Substitutions in a nanobody designed against a Sutterella HicB antitoxin

The target was a HicB family antitoxin from a type II toxin-antitoxin system of Sutterella, possibly a single domain of the protein. Its binding site consisted mainly of strands and adjoining loops, with several hydrophobic side chains.

Target sequence: MKYPVLIEMASENGLWRGFAPDFEKLEAEAGTPELLLTELGEVLARRLELLHEAGETEPEPMPLECVPMPESFHDWRLALVEPRGGAEIIYPCDLLRVMGSDALILTCNTPSLSFMGESLEDVKRAMSEGIKAVLETRMKEGKSLSTLLPFPEPIGMRSPDVVLIPVAVL

Starting nanobody (VHH) sequence: QVQLQESGGGLVQPGGSLRLSCAASGSTISGKSLGWYRQAPGKQREPVAISDRGGSINYAEPVKGRFTISRDNAQNKVYLQMNSLKPEDTAVYYCWLYNRETGRVSWGQGTQVTVSS

Computed backbone of the complex, before any changes:
Amino acid sequence: MKYPVLIEMASENGLWRGFAPDFEKLEAEAGTPELLLTELGEVLARRLELLHEAGETEPEPMPLECVPMPESFHDWRLALVEPRGGAEIIYPCDLLRVMGSDALILTCNTPSLSFMGESLEDVKRAMSEGIKAVLETRMKEGKSLSTLLPFPEPIGMRSPDVVLIPVAVL
Amino acid sequence: QVQLQESGGGLVQPGGSLRLSCAASGSTISGKSLGWYRQAPGKQREPVAISDRGGSINYAEPVKGRFTISRDNAQNKVYLQMNSLKPEDTAVYYCWLYNRETGRVSWGQGTQVTVSS
Repeated sequence: MKYPVLIEMASENGLWRGFAPDFEKLEAEAGTPELLLTELGEVLARRLELLHEAGETEPEPMPLECVPMPESFHDWRLALVEPRGGAEIIYPCDLLRVMGSDALILTCNTPSLSFMGESLEDVKRAMSEGIKAVLETRMKEGKSLSTLLPFPEPIGMRSPDVVLIPVAVL
Repeated sequence: QVQLQESGGGLVQPGGSLRLSCAASGSTISGKSLGWYRQAPGKQREPVAISDRGGSINYAEPVKGRFTISRDNAQNKVYLQMNSLKPEDTAVYYCWLYNRETGRVSWGQGTQVTVSS
């Protein structure tokens, strides 16, 4: 089960920080976004173990469109984390129609990628794989993912012209 | 890597004309779907003119009869002739090229067209 988290780089110390809105005071800090997502997954797993031991039920993960907006929404990015599992970064992408056909174009600004296809599922898959390849190349170079993260798109999450693309990291 | 470079934008009075050009490198344009989109401030990018790989040409309704897409395969260039320009044509104009083998769409950097008195 994956839970949404919000992450940002704090300007005062250069550390990445994040929290899971489905839980009270479930938060972490780390030196990179990928380390932060790993730590959030560990903290999440420990919290769920405590709830289980107390005989309490796990919170249902809120839908992405329901995630609350921080005051500085330009600085937060959206992700999904599993308890001691994988993590995905959410990339808002613009969906465009091709005039005179049923074809669709899906465009991501950061990283800069566009794919065309005949079905929404196909362009979503192509985009997810394309972004993942870019992120993997950055990590193999030993470089931070920070410049390849989108800004959160809280307004766009409710637009039919924006598609949210989860991309596995780690 | 495919690169597209637009040129020919600028400021023009209503009723005027502009010719946009898009130079492609890293891929030929022959036999490929390509065209022009535009984006006005605060709006989504919208199609303007499309030339498909089979040679069919489609225009958005607001530009029919005023705009003409063409290509020069020998020079690897795409054109958009824009006549009888209106203030509502004010936008950044992007050319695009589709690579069927990879599923990739390539976009140019855009060229500004401003139609104002």

All structures and binding effects described here were computed rather than measured. Numbering is sequential along each chain, not an antibody scheme, and residues belong to the binder unless labelled as the target's.

In the starting model, framework residues Y37, R45 and W107 surrounded target L96, P47 and I50 met target M99, and the CDR3 loop ran along target S114 to M116. Each variant was compared with the parent sequence, the best design up to that point.

V105→N changed a CDR3 valine that lay against target I105, S114 and M116 and shared a backbone hydrogen bond with target S114. The predicted result was that binding deteriorated. The variant could not be placed reliably, perhaps because a polar amide suits these largely hydrophobic surroundings poorly.

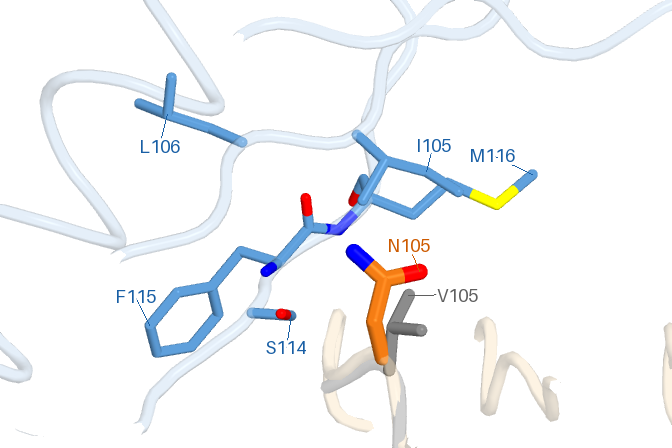
V105→N overlaid on the parent's pose, with the old side chain gray, the new one orange, and target I105, L106 and S114 to M116 blue. Each close-up shows one of several predicted models, with close polar atoms joined by dashes; the text follows the consensus of the predictions, so the two can differ.

G55→D, at a CDR2 glycine without steady target contact, was evaluated next, and the prediction was favorable. D55 made no steady contact either, but nearby N58 now rested on target M99, possibly through a shift in the loop. This variant became the parent sequence.

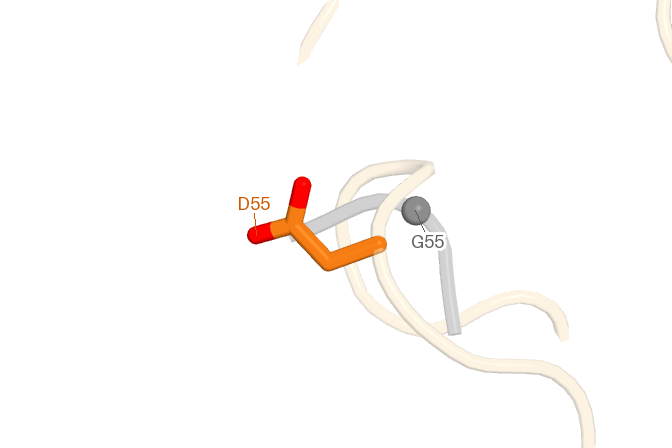
G55→D, with no target residue near enough to draw.

Y98→F removed the hydroxyl from a CDR3 ring lying against target M116. Modeling suggested that the binder lost much of its affinity. No dependable pose emerged, and the original contact did not explain so large a loss.

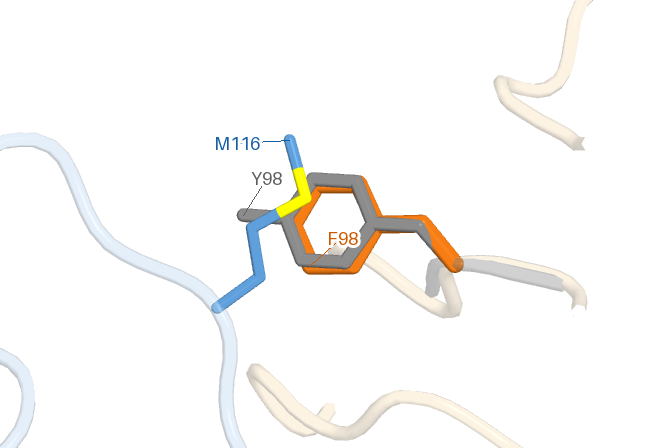
Y98→F overlaid on the parent's pose, beside target M116.

G103→K added a long, charged side chain where the CDR3 backbone hydrogen-bonded to that of target M116. With this substitution applied, binding was predicted to go down. The hydrogen bond survived, so the cost may have come from losing glycine's conformational freedom.

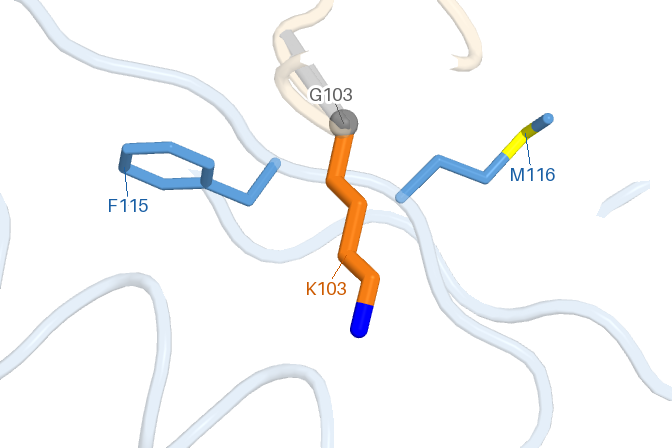
G103→K beside target F115 and M116.

N58→E + Y98→F changed residues touching target M99 and M116, respectively. The pair appeared to leave predicted affinity higher, and both substitutions entered the parent sequence. E58 reached target G100 as well as M99, while F98 stayed against target M116. Since Y98→F alone had fared badly in the same parent, glutamate made the difference, possibly through its wider contact with the target loop.

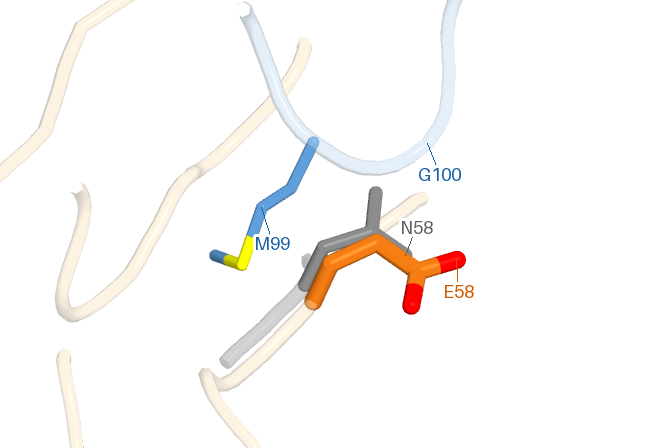
N58→E beside target M99 and G100.

Y59→L + V105→F replaced a CDR2 tyrosine that grazed target M99 and the valine beside target I105, S114 and M116. The upshot was that computed binding deteriorated sharply. The binder adopted a different pose, with F105 against target P21, M62, P68 and F73, and L59 brushing target M157. The phenyl ring may have been too large for the original site, though the two effects were not separated.

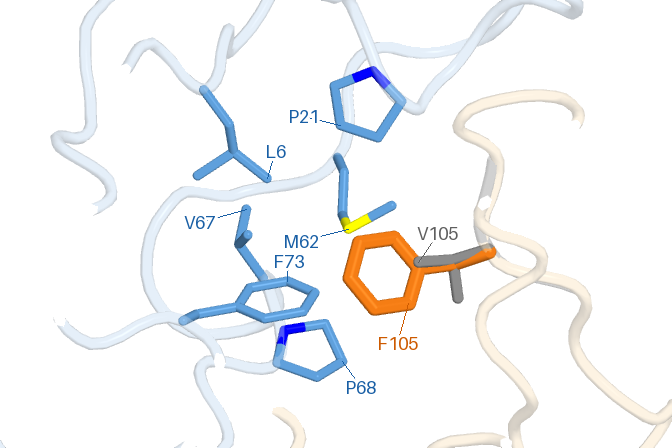
V105→F near target P21, M62, P68 and F73, with the parent overlaid on the variant's pose.

Y59→F + V105→L made more conservative changes to the same residues, next to target M99 and target I105, S114 and M116. On evaluation, the predicted effect was strongly unfavorable. No reliable pose was found. Leucine favors strand geometry less than β-branched valine does, which might disturb the backbone pairing, but the lost tyrosine hydroxyl could also have mattered.

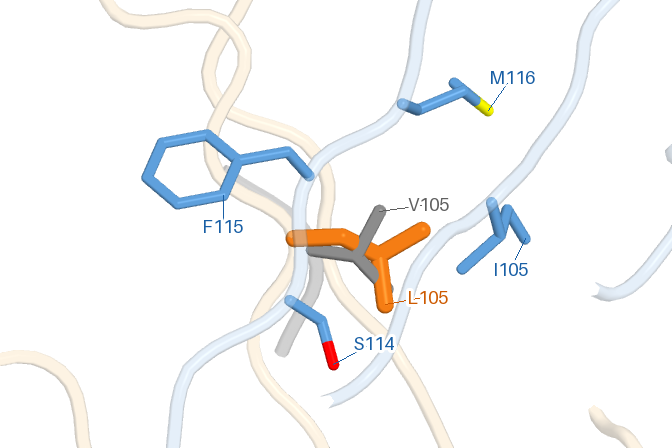
V105→L beside target I105 and S114 to M116.

I50→L + T102→I altered a CDR2 isoleucine resting on target M99 and a CDR3 threonine that skimmed target F115. Modeling indicated that the binder lost affinity. L50 only brushed target V98 and M99, and I102 remained marginal at target F115. Looser packing at position 50 was a plausible cause, though it was not tested alone.

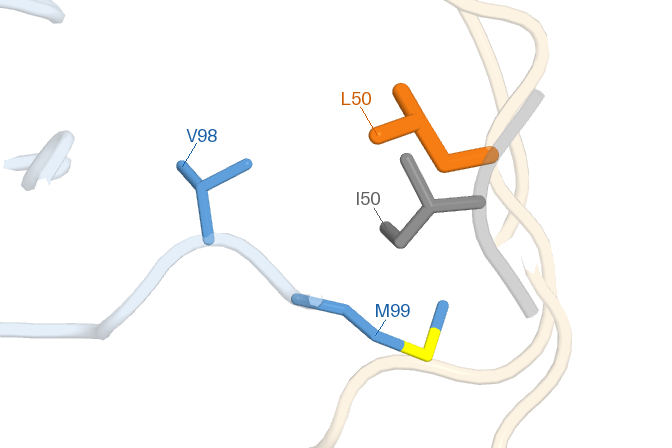
I50→L beside target V98 and M99.

G103→K + R104→P changed the glycine bonded to target M116 and the arginine lying against target F115. With both applied, binding was expected to fall steeply, and the model gave no trustworthy pose. The lysine had already been unfavorable in an earlier parent, and proline probably added strain to a stretch that paired with the target's backbone.

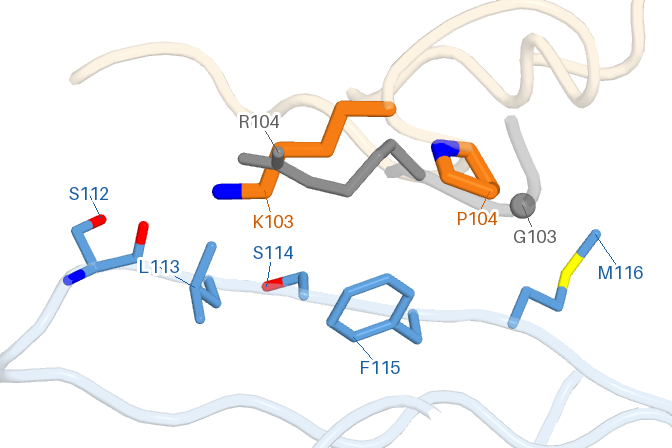
G103→K + R104→P overlaid on the parent's pose, along target S112 to M116.

F98→L + V105→F replaced two residues that shared target M116, the valine also meeting target I105 and S114. The pair seemed to leave modeled affinity far lower. The complex could not be placed with confidence. Removing one ring and adding another nearby may have spoiled the fit around that methionine.

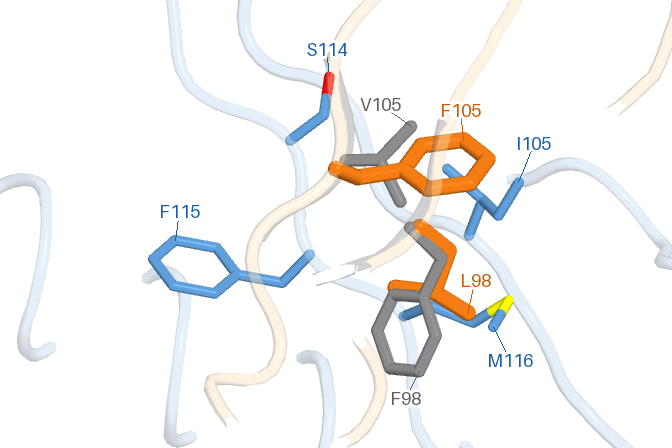
F98→L + V105→F overlaid on the parent's pose, near target I105 and S114 to M116.

E58→L + F98→W exchanged the glutamate on target M99 and G100 and the ring on target M116. The prediction was that binding deteriorated greatly. L58 kept target M99 but lost target G100, while W98 still met target M116. Either the missing carboxylate or the bulkier ring could have been responsible.

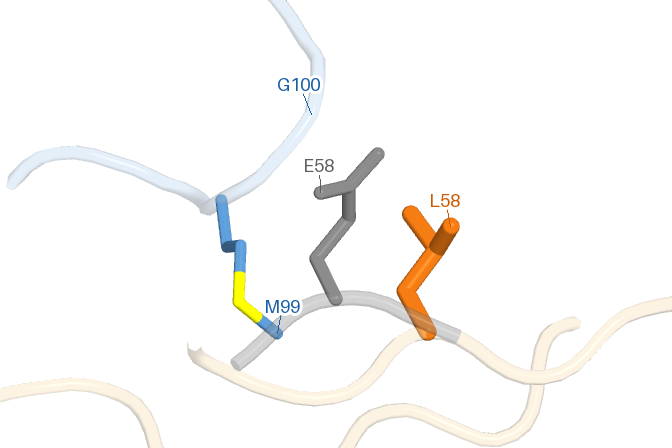
E58→L beside target M99 and G100.

K32→R + R104→P changed a CDR1 lysine lacking steady contact and the arginine on target F115. The computed verdict on binding was strongly unfavorable, with no dependable pose. Proline, which restricts the backbone and removes the long side chain, seemed the likelier cause, although it was never tried alone.

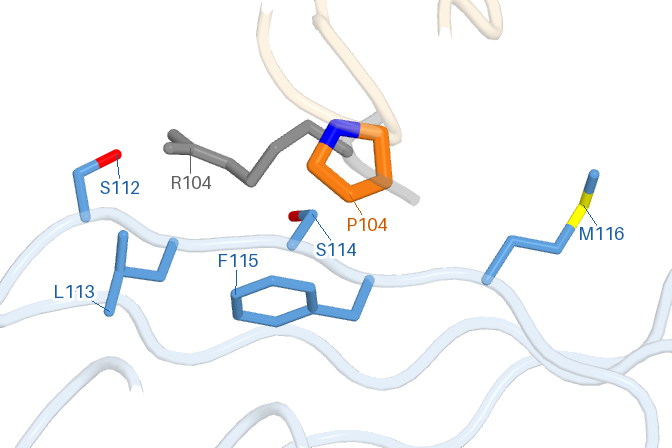
R104→P overlaid on the parent's pose, along target S112 to M116.

E58→Y + V105→H put rings in place of the glutamate at target M99 and G100 and the valine at target I105, S114 and M116. Modeling suggested a large loss of affinity and yielded no reliable complex. Histidine is bulkier and more polar than valine and probably fitted poorly, though the tyrosine may have contributed.

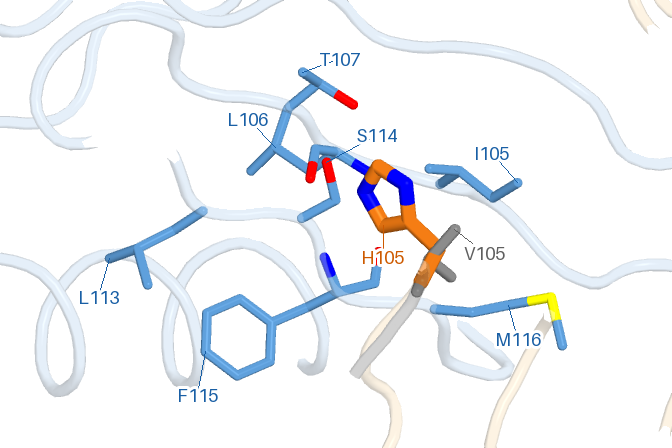
V105→H overlaid on the parent's pose, near target I105 to T107 and L113 to M116.

Y59→R + T102→A altered residues in only glancing contact with target M99 and F115, respectively. When the pair was applied, predicted binding went far down. No convincing pose remained, and such light contacts did not account for the size of the effect.

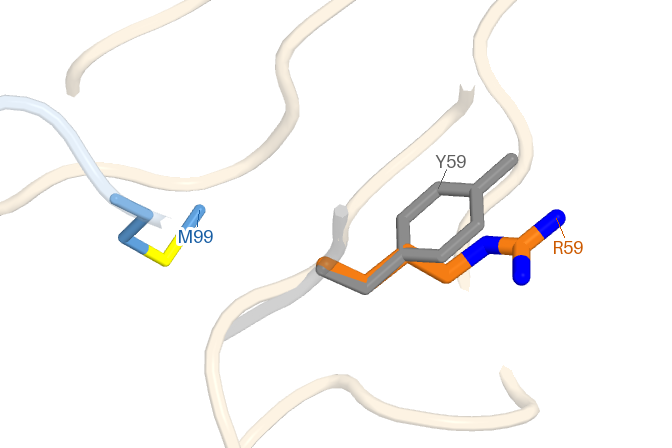
Y59→R overlaid on the parent's pose, beside target M99.

S33→T + S56→I replaced serines in CDR1 and CDR2, neither in steady contact with the target. Together they appeared to leave computed affinity higher, and both joined the parent sequence. The new residues also lacked steady contacts. Their β-branched side chains may have steadied the loops, but neither could be credited individually.

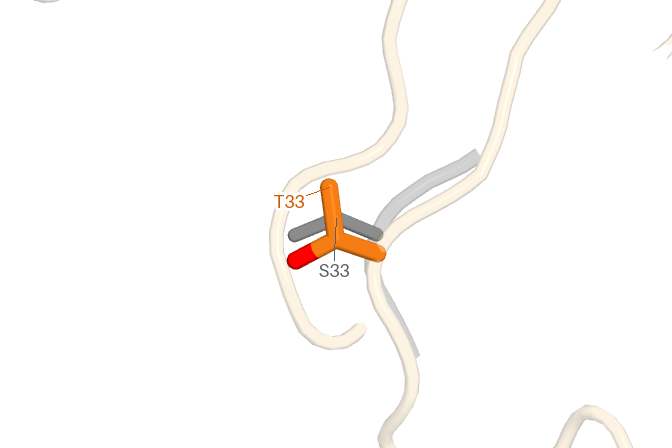
S33→T, with no target residue near enough to draw.

E58→N + G103→P changed the glutamate, which by now only grazed target M99 and G100, and the glycine bonded to the backbone of target M116. The predicted outcome was a severe deterioration in binding, without a reliable pose. Proline may have distorted the backbone pairing, and the variant also restored the previously unfavorable combination of N58 with F98.

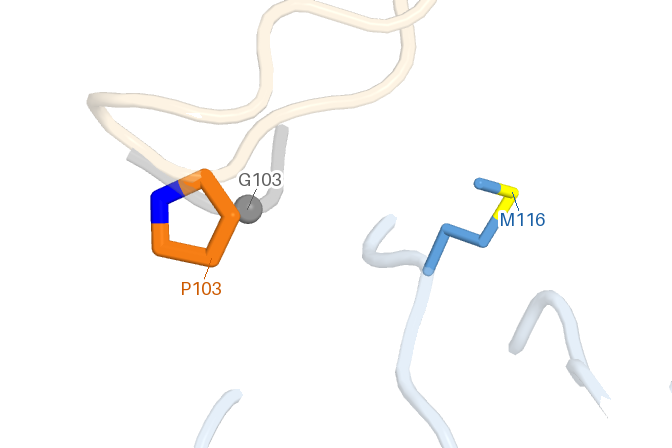
G103→P overlaid on the parent's pose, beside target M116.

The best design carried S33→T + G55→D + S56→I + N58→E + Y98→F. It was predicted to bind far better than the starting nanobody, with moderate confidence in the modeled interface.

Final sequence: QVQLQESGGGLVQPGGSLRLSCAASGSTISGKTLGWYRQAPGKQREPVAISDRGDIIEYAEPVKGRFTISRDNAQNKVYLQMNSLKPEDTAVYYCWLFNRETGRVSWGQGTQVTVSS

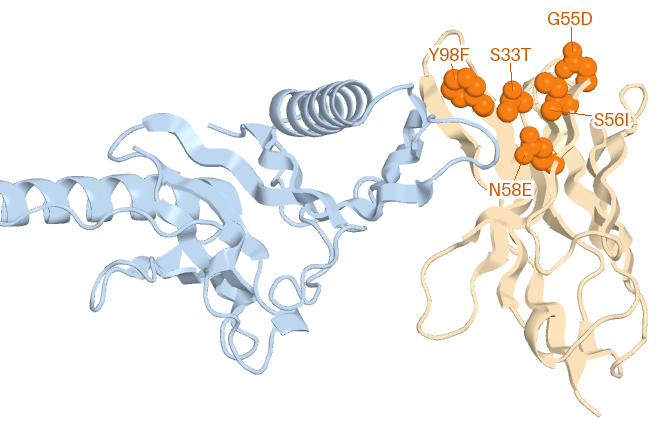
The final complex, with the target pale blue, the binder pale orange and the side chains that differ from the start as orange spheres.

Overall, the predictions favored a binder that covers the target's hydrophobic side chains and hydrogen-bonds to its strands. In the final model, Y37, Q44, R45 and W107 gathered around target L96, with hydrogen bonds from Q44 and Y37 to the backbone of target L95 and R97, and from W107 to target S114. P47 met target M99, and W96 covered target I105 and M116. None of these positions was varied.

In CDR3, the predictions favored flexible glycine at 103 and compact, hydrophobic valine at 105, which paired with the backbone of target M116 and S114, and arginine between them against target F115. They also favored isoleucine at 50 against target M99, and phenylalanine at 98 against target M116 when accompanied by E58. Further predicted gains came from D55 and from T33 with I56, outside the direct contacts. The changes to avoid were polar or larger residues at 105, replacement of G103 or Y59, proline at 104, and leucine or tryptophan at 98, although most of this evidence came from paired substitutions.